# Nanobody design against ribosomal protein bS20

The target is bS20, a protein of the small ribosomal subunit, from Cycloclasticus. The sequence used may cover just one domain.

Target sequence: MANSAQALKRAKQSEQNRQLNMAARTRLRTKIKRVVYSAEEGNAEVTEAAYHEAVPYIDGAVTKGIIHKNKAARLKSRLNARIVKLKQA

Starting nanobody: QVQLVESGGGLVQPGGSLRLSCAASGFTIEFYNMGWFRQDPGKEREFVAALDWITDSAAYADSVKGRFTISRDNAKNTLYLQMNNPKPEDTAVYYCARELDDSDDYDDDGYGYWGQGTQVTVSS

Backbone model:
Amino acid sequence: MANSAQALKRAKQSEQNRQLNMAARTRLRTKIKRVVYSAEEGNAEVTEAAYHEAVPYIDGAVTKGIIHKNKAARLKSRLNARIVKLKQA
Amino acid sequence: QVQLVESGGGLVQPGGSLRLSCAASGFTIEFYNMGWFRQDPGKEREFVAALDWITDSAAYADSVKGRFTISRDNAKNTLYLQMNNPKPEDTAVYYCARELDDSDDYDDDGYGYWGQGTQVTVSS
Repeated sequence: MANSAQALKRAKQSEQNRQLNMAARTRLRTKIKRVVYSAEEGNAEVTEAAYHEAVPYIDGAVTKGIIHKNKAARLKSRLNARIVKLKQA
Repeated sequence: QVQLVESGGGLVQPGGSLRLSCAASGFTIEFYNMGWFRQDPGKEREFVAALDWITDSAAYADSVKGRFTISRDNAKNTLYLQMNNPKPEDTAVYYCARELDDSDDYDDDGYGYWGQGTQVTVSS
């Protein structure tokens, strides 16, 4: 029959996870955009610092189920390539 | 400079299919929220579909859900709209859009770069 205590626990946990994932998604966006914007400005030192700050958030997003591990690897590779290009200029 | 160039529009019969393309230049599509909008003459632009670059989640207007699919090819720097089972009411100019540079985080209203549009006409 009805198990209202178990249903309430699942509903509360599901909403808490949604709020945490939205905040994590937003923070990840901010960290990556810093890399993209500073790279567009041509500032190699700032871009590299922003990239290293972003990496734990990219990896954490995989753990939280926000992005797939293959996307995380591609993001890191693409962002690092921008740093390499800036340093060669 | 940011440029968005739509193509693939044309005449299509109801129940057919058409794929619209949006070639982007001046930015890397991979790091921006992108969307498709459409406009009837004399009316405001109407949301059709959007793609969240972080989660790869898509959102659709109720009128196109199950029929249209937004996607992208990051290697070609191109956004797509697959239009299956189009209806006469889907007749419109379709526009590709990119979010504003300084948009607040997850604000879906924040599109500021637009293409020239491509006409889609669904015959009846």

Residues are numbered sequentially along each chain, not by an antibody scheme. All structures and binding effects here, however believable, come from calculation rather than measurement.

The site is mostly helical and strongly basic. Target R25, R29, K33, K71, R78 and R82 surround hydrophobic L28, I32, V36, L75 and L79, with Y37 and E40 at one edge and loop residues I66 and I67 at another. Each design is compared with the parent sequence, meaning the best design up to that point.

## CDR2 and the surface around target R29

The first design is E30L/D52N/I54L. Binder E30 and D52 form salt bridges with target R78 and R25, while I54 rests against target R25, L28 and R29. Predicted affinity is lower, and the complex cannot be placed reliably. Removing two acids that face a basic surface is a plausible cause, though the edits are not separated.

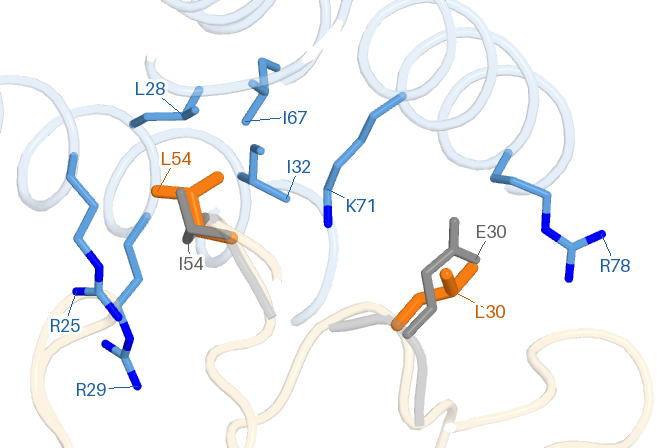
Binder I54L and E30L, overlaid on the parent's pose near target L28, R29 and R78, with old side chains gray, new ones orange and target residues blue. Throughout, dashed lines are the polar contacts of just the one model drawn; the text follows the consensus of the predictions, so the two can differ.

Y32G/I54N/S103Y changes binder Y32, which hydrogen-bonds to target E40, along with I54 and S103, which grazes target R29. The calculation strongly disfavors it and yields no dependable binding mode. Glycine deletes a ring and asparagine puts a polar group on a hydrophobic contact, so either could be costly.

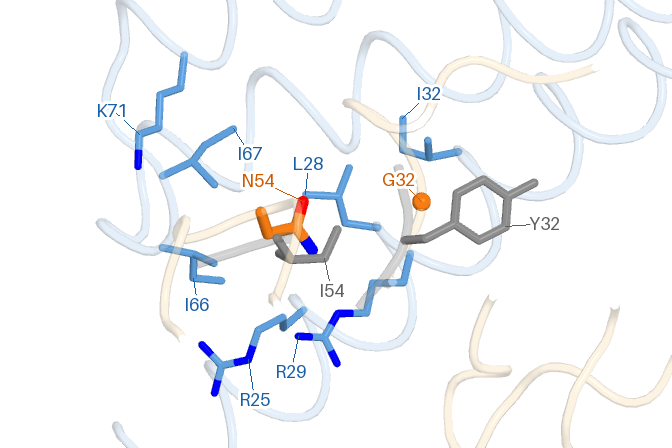
Binder I54N and Y32G, with target R25, L28, R29 and I32.

I54L/D109E alters the same CDR2 isoleucine, plus binder D109, which has no stable contact. This design outperforms in silico and becomes the parent sequence. L54 keeps the isoleucine's contacts and also reaches target I67. Binder D52 switches its salt bridge from target R25 to R29, and binder E99 loses its own to R29. With E109 still out of contact, leucine's reach is the likelier explanation.

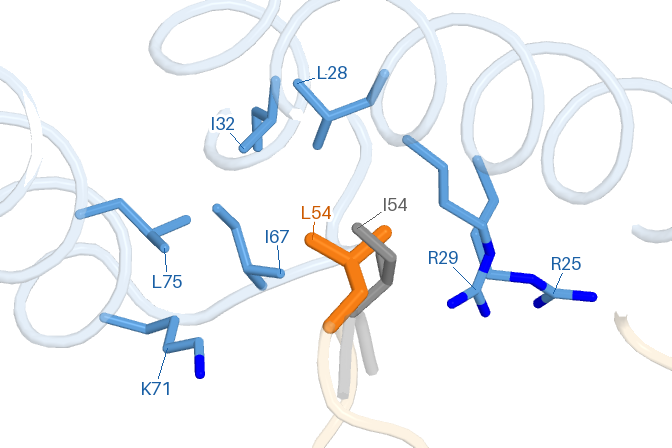
Binder I54L among target R25, L28, R29 and I67.

L54I/E99R restores the isoleucine and reverses the charge of binder E99, which pairs with target K33. The combination is predicted to be deleterious. I54 touches only target L28 and R29, and R99 finds no steady partner, although binder D102 now lies against K33. Both the smaller hydrophobic contact and the lost salt bridge may contribute.

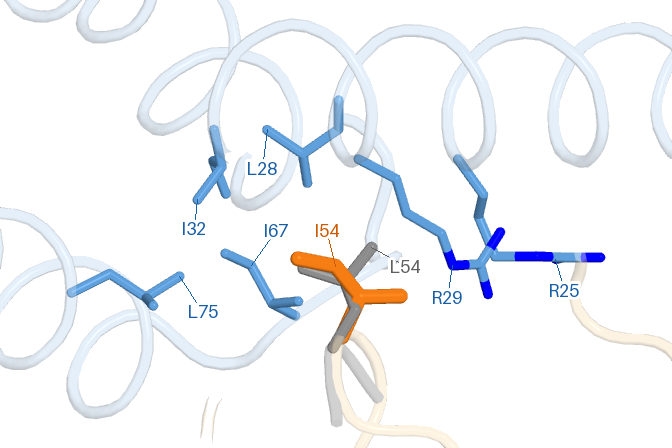
Binder L54I beside target L28, R29 and I67.

## The CDR1 edge and neighboring loops

In Y32R/L54M/T55S, the outgoing binder residues are Y32, against target Y37 and E40; L54, in its hydrophobic patch; and T55, which brushes target R25 and R29. Predicted affinity is much lower, with no trustworthy pose. Arginine could in principle pair with target E40, but it also brings positive charge near K33, one possible liability of several.

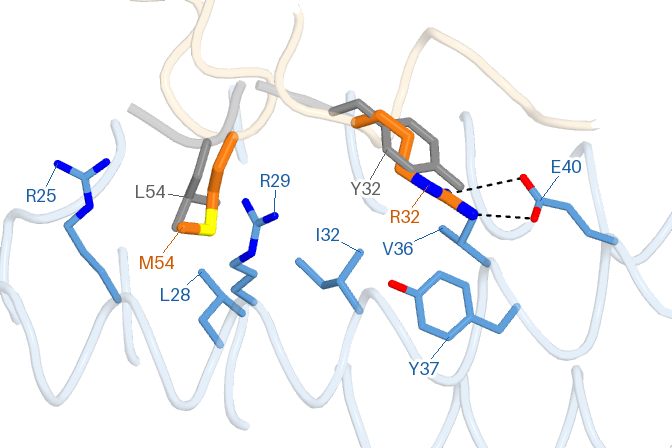
Binder L54M and Y32R, with target L28, R29, Y37 and E40.

N33G/D104S concerns binder N33, in marginal contact with target R29, and D104, which has no regular partner. It underperforms in silico. Neither new residue holds a contact, so contacts do not explain the loss; added loop flexibility or reduced negative charge might.

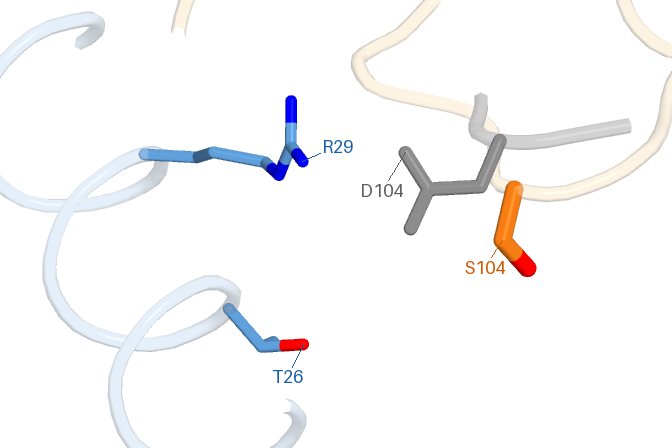
Binder D104S, with target T26 and R29.

L54E/D104Q replaces the binder leucine touching target R25, L28, R29 and I67, and again changes the noncontacting D104. The calculation disfavors this heavily, leaving the pose uncertain. Despite the nearby arginines, a carboxylate probably sits poorly against target L28 and I67.

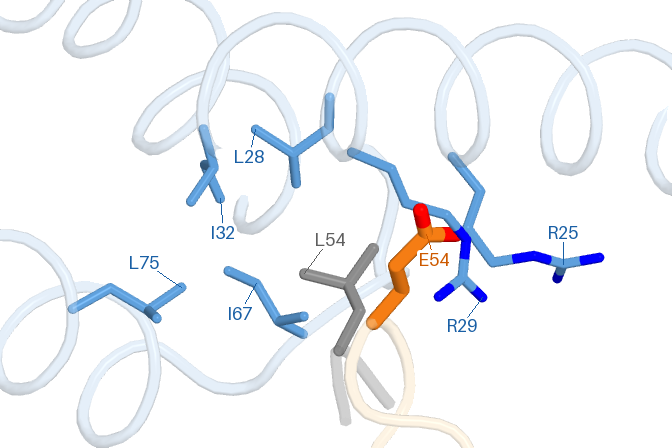
Binder L54E, overlaid on the parent's pose near target R25, L28, R29 and I67.

Y32E/T55W exchanges the binder tyrosine at target Y37 and E40, and the threonine skimming target R25 and R29. A large drop in affinity is predicted, and no reliable complex emerges. Glutamate may be repelled by target E40, or tryptophan may crowd CDR2.

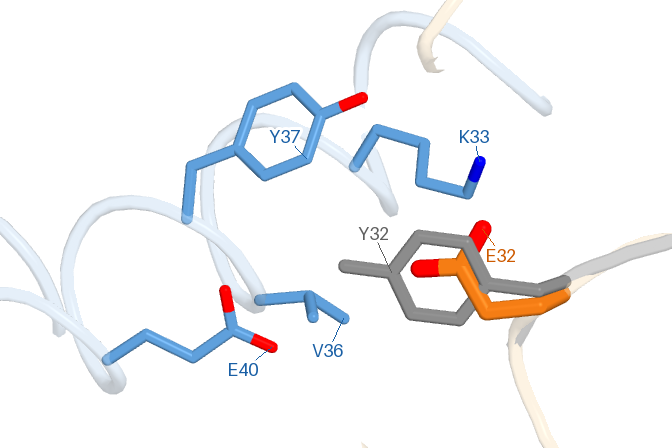
Binder Y32E, overlaid on the parent's pose near target K33, V36, Y37 and E40.

D52E/L54A/D101Y edits binder D52, paired with target R29; L54, in the adjacent patch; and D101, lightly touching target Y37. It underperforms badly in silico, without a settled pose. Alanine gives up most of leucine's hydrophobic surface, and the longer acid may misalign the salt bridge, but their shares are unknown.

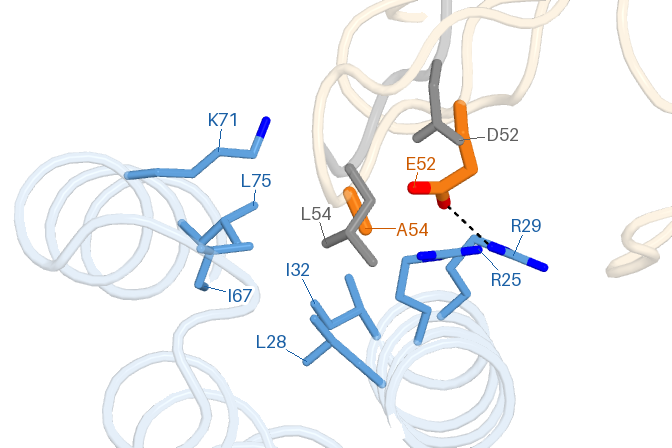
Binder L54A and D52E, with target R25, L28, R29 and I67.

## CDR1 along target K33, E40 and R82

T28A/I29F changes binder T28, which lies against target R82 and hydrogen-bonds to it, and binder I29, which has no persistent contact. Predicted affinity is higher, and both edits enter the parent sequence. A28 makes a backbone hydrogen bond to target E40, and binder framework R72 is no longer close to the like-charged target K71. F29 makes no steady contact, so the pair may work by reseating CDR1.

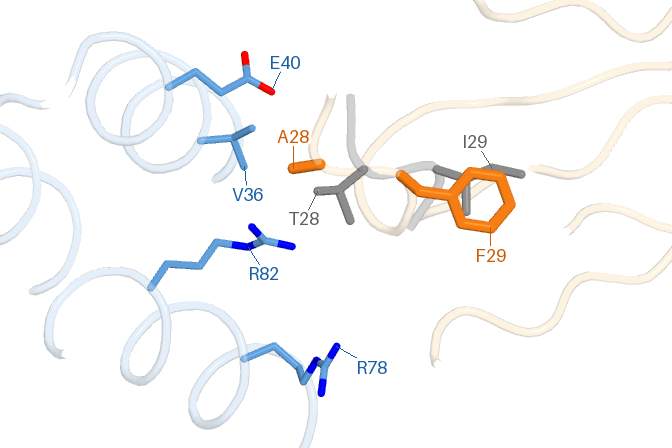
Binder T28A and I29F, with target V36, E40, R78 and R82.

A28S/D108E modifies that binder alanine, whose backbone bonds to target E40, and the noncontacting binder D108. This pair is disfavored by the calculation. S28 keeps the backbone bond and E108 gains no partner, leaving no evident reason in the contacts.

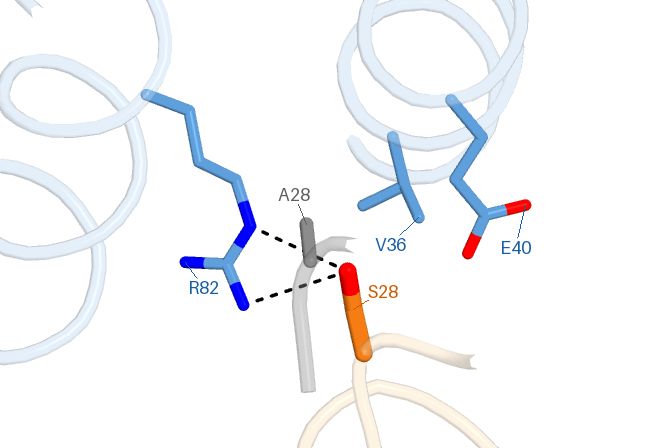
Binder A28S near target V36, E40 and R82.

Y32D/D101Y replaces binder Y32, hydrogen-bonded to target E40, and D101, at the fringe of target Y37. It is predicted to be strongly deleterious. D32 forms a salt bridge with target K33, but binder E99 loses its bridge to that lysine, and Y101 holds no contact. The design seems to trade one ion pair for another while sacrificing the ring at 32.

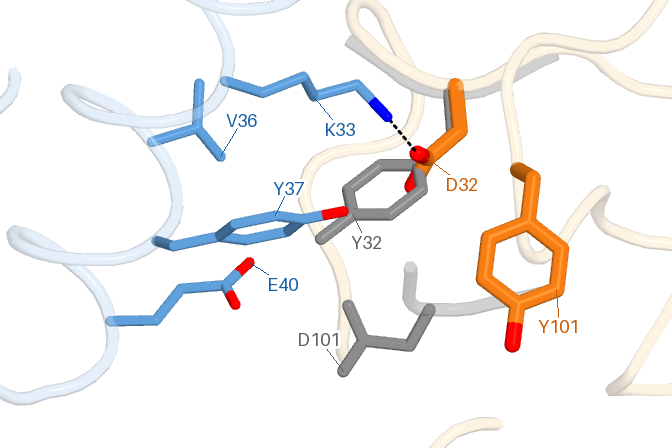
Binder Y32D and D101Y, with target K33, V36, Y37 and E40.

F31W/L54E alters two hydrophobic contacts. Binder F31 nestles among target I32, V36, L75, L79 and R82, with a backbone hydrogen bond to K33, while L54 now touches target L28, R29 and I67. Predicted affinity falls sharply and the binding mode is unresolved. Tryptophan may be too large, but L54E also appeared in an earlier large loss and could account for this one.

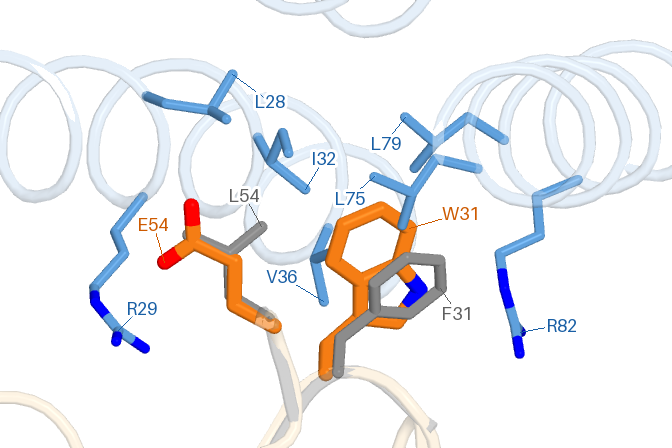
Binder F31W and L54E, overlaid on the parent's pose near target L28, I32, V36, L75 and L79.

F27L/Y32F/D108P changes binder F27, which grazes target E40; Y32, whose hydroxyl can bond to that acid; and the noncontacting D108. The design underperforms in silico. F32 lies against target K33, V36 and Y37, while L27 and P108 hold no contacts. Binder D102 replaces E99 as the partner of target K33, and binder R72 again approaches target K71. The returning repulsion or altered loop shapes may outweigh the ring's new contacts.

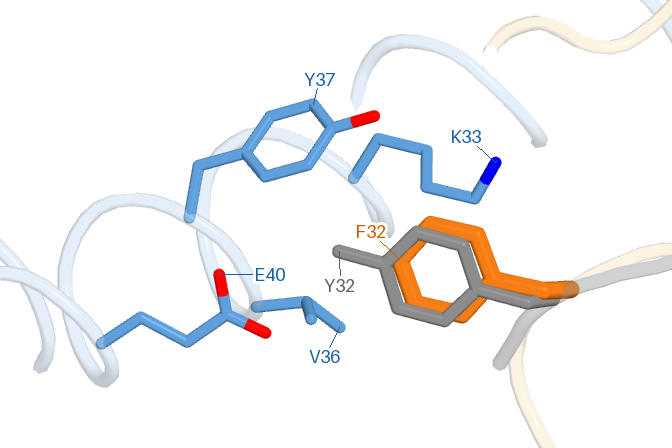
Binder Y32F beside target K33, V36, Y37 and E40.

F31L/Y32L replaces both binder rings, one in the pocket around target I32 and L75, the other bonded to target E40. It is strongly disfavored by the calculation, which cannot position it with confidence. Leucine preserves hydrophobicity, so the loss suggests that aromatic size or shape matters at one or both positions.

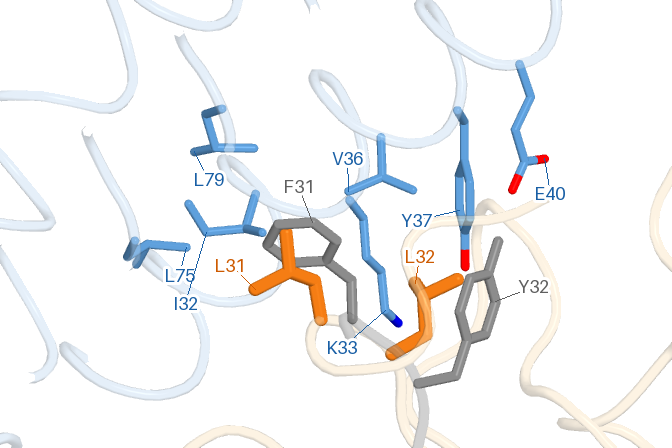
Binder F31L and Y32L, with target I32, V36, Y37, L75 and L79.

Y32F/L100R/G110N again removes the binder hydroxyl facing target E40, and changes L100 and G110, two CDR3 residues without stable contacts. The set is predicted to be beneficial and is carried forward. F32 again meets target K33, V36 and Y37, but here binder E99 keeps its salt bridge and D101 gains a hydrogen bond to target Y37. R100 and N110 make no steady contacts and may act through loop shape. Since Y32F appears in both a gain and a loss, the accompanying edits evidently matter.

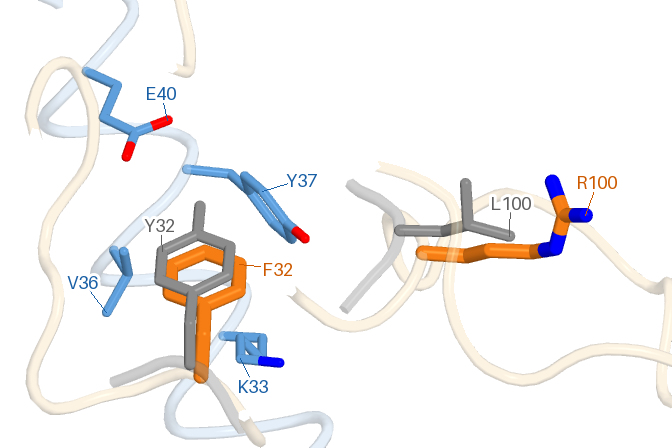
Binder Y32F and L100R, with target K33, V36, Y37 and E40.

## What the target asks of a binder

The best design overall carries T28A/I29F/Y32F/I54L/L100R/D109E/G110N. Its predicted affinity is much higher than the starting nanobody's, and its interface is modelled with confidence.

Final sequence: QVQLVESGGGLVQPGGSLRLSCAASGFAFEFFNMGWFRQDPGKEREFVAALDWLTDSAAYADSVKGRFTISRDNAKNTLYLQMNNPKPEDTAVYYCARERDDSDDYDDENYGYWGQGTQVTVSS

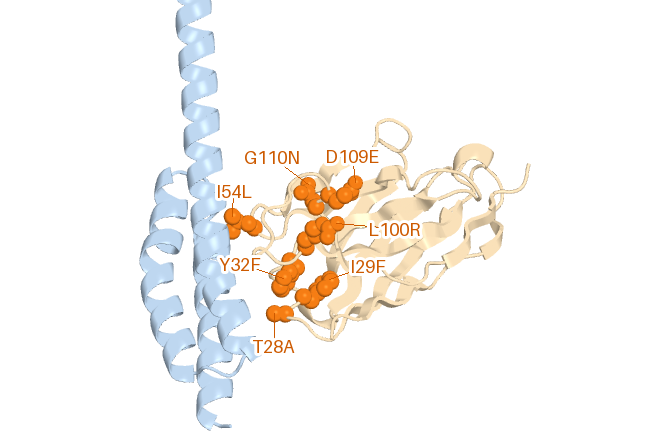
The whole final complex, with the target pale blue, the binder pale orange and side chains that differ from the start as orange spheres.

The predictions favor a hydrophobic center ringed by acids. Binder F31 fills the pocket of target I32, V36, L75 and L79, and an aromatic at 32 covers target K33, V36 and Y37. Binder W53, never varied, lies against target R29, I32 and K33. Leucine at 54 suits the patch at target L28 and I67.

Around this center, binder E30 pairs with target R78 and R82, D52 with R29, D56 with K71, and E99 with K33, while binder D101 hydrogen-bonds to target Y37. Alanine at binder 28 with phenylalanine at 29 is also favored.

The calculations argue against nonaromatic residues at binder 32, small or polar ones at 54, replacing F31, and neutralizing or reversing the paired acids. Every design changes several residues, so these preferences are inferred from combinations, and a new salt bridge alone does not ensure higher predicted affinity.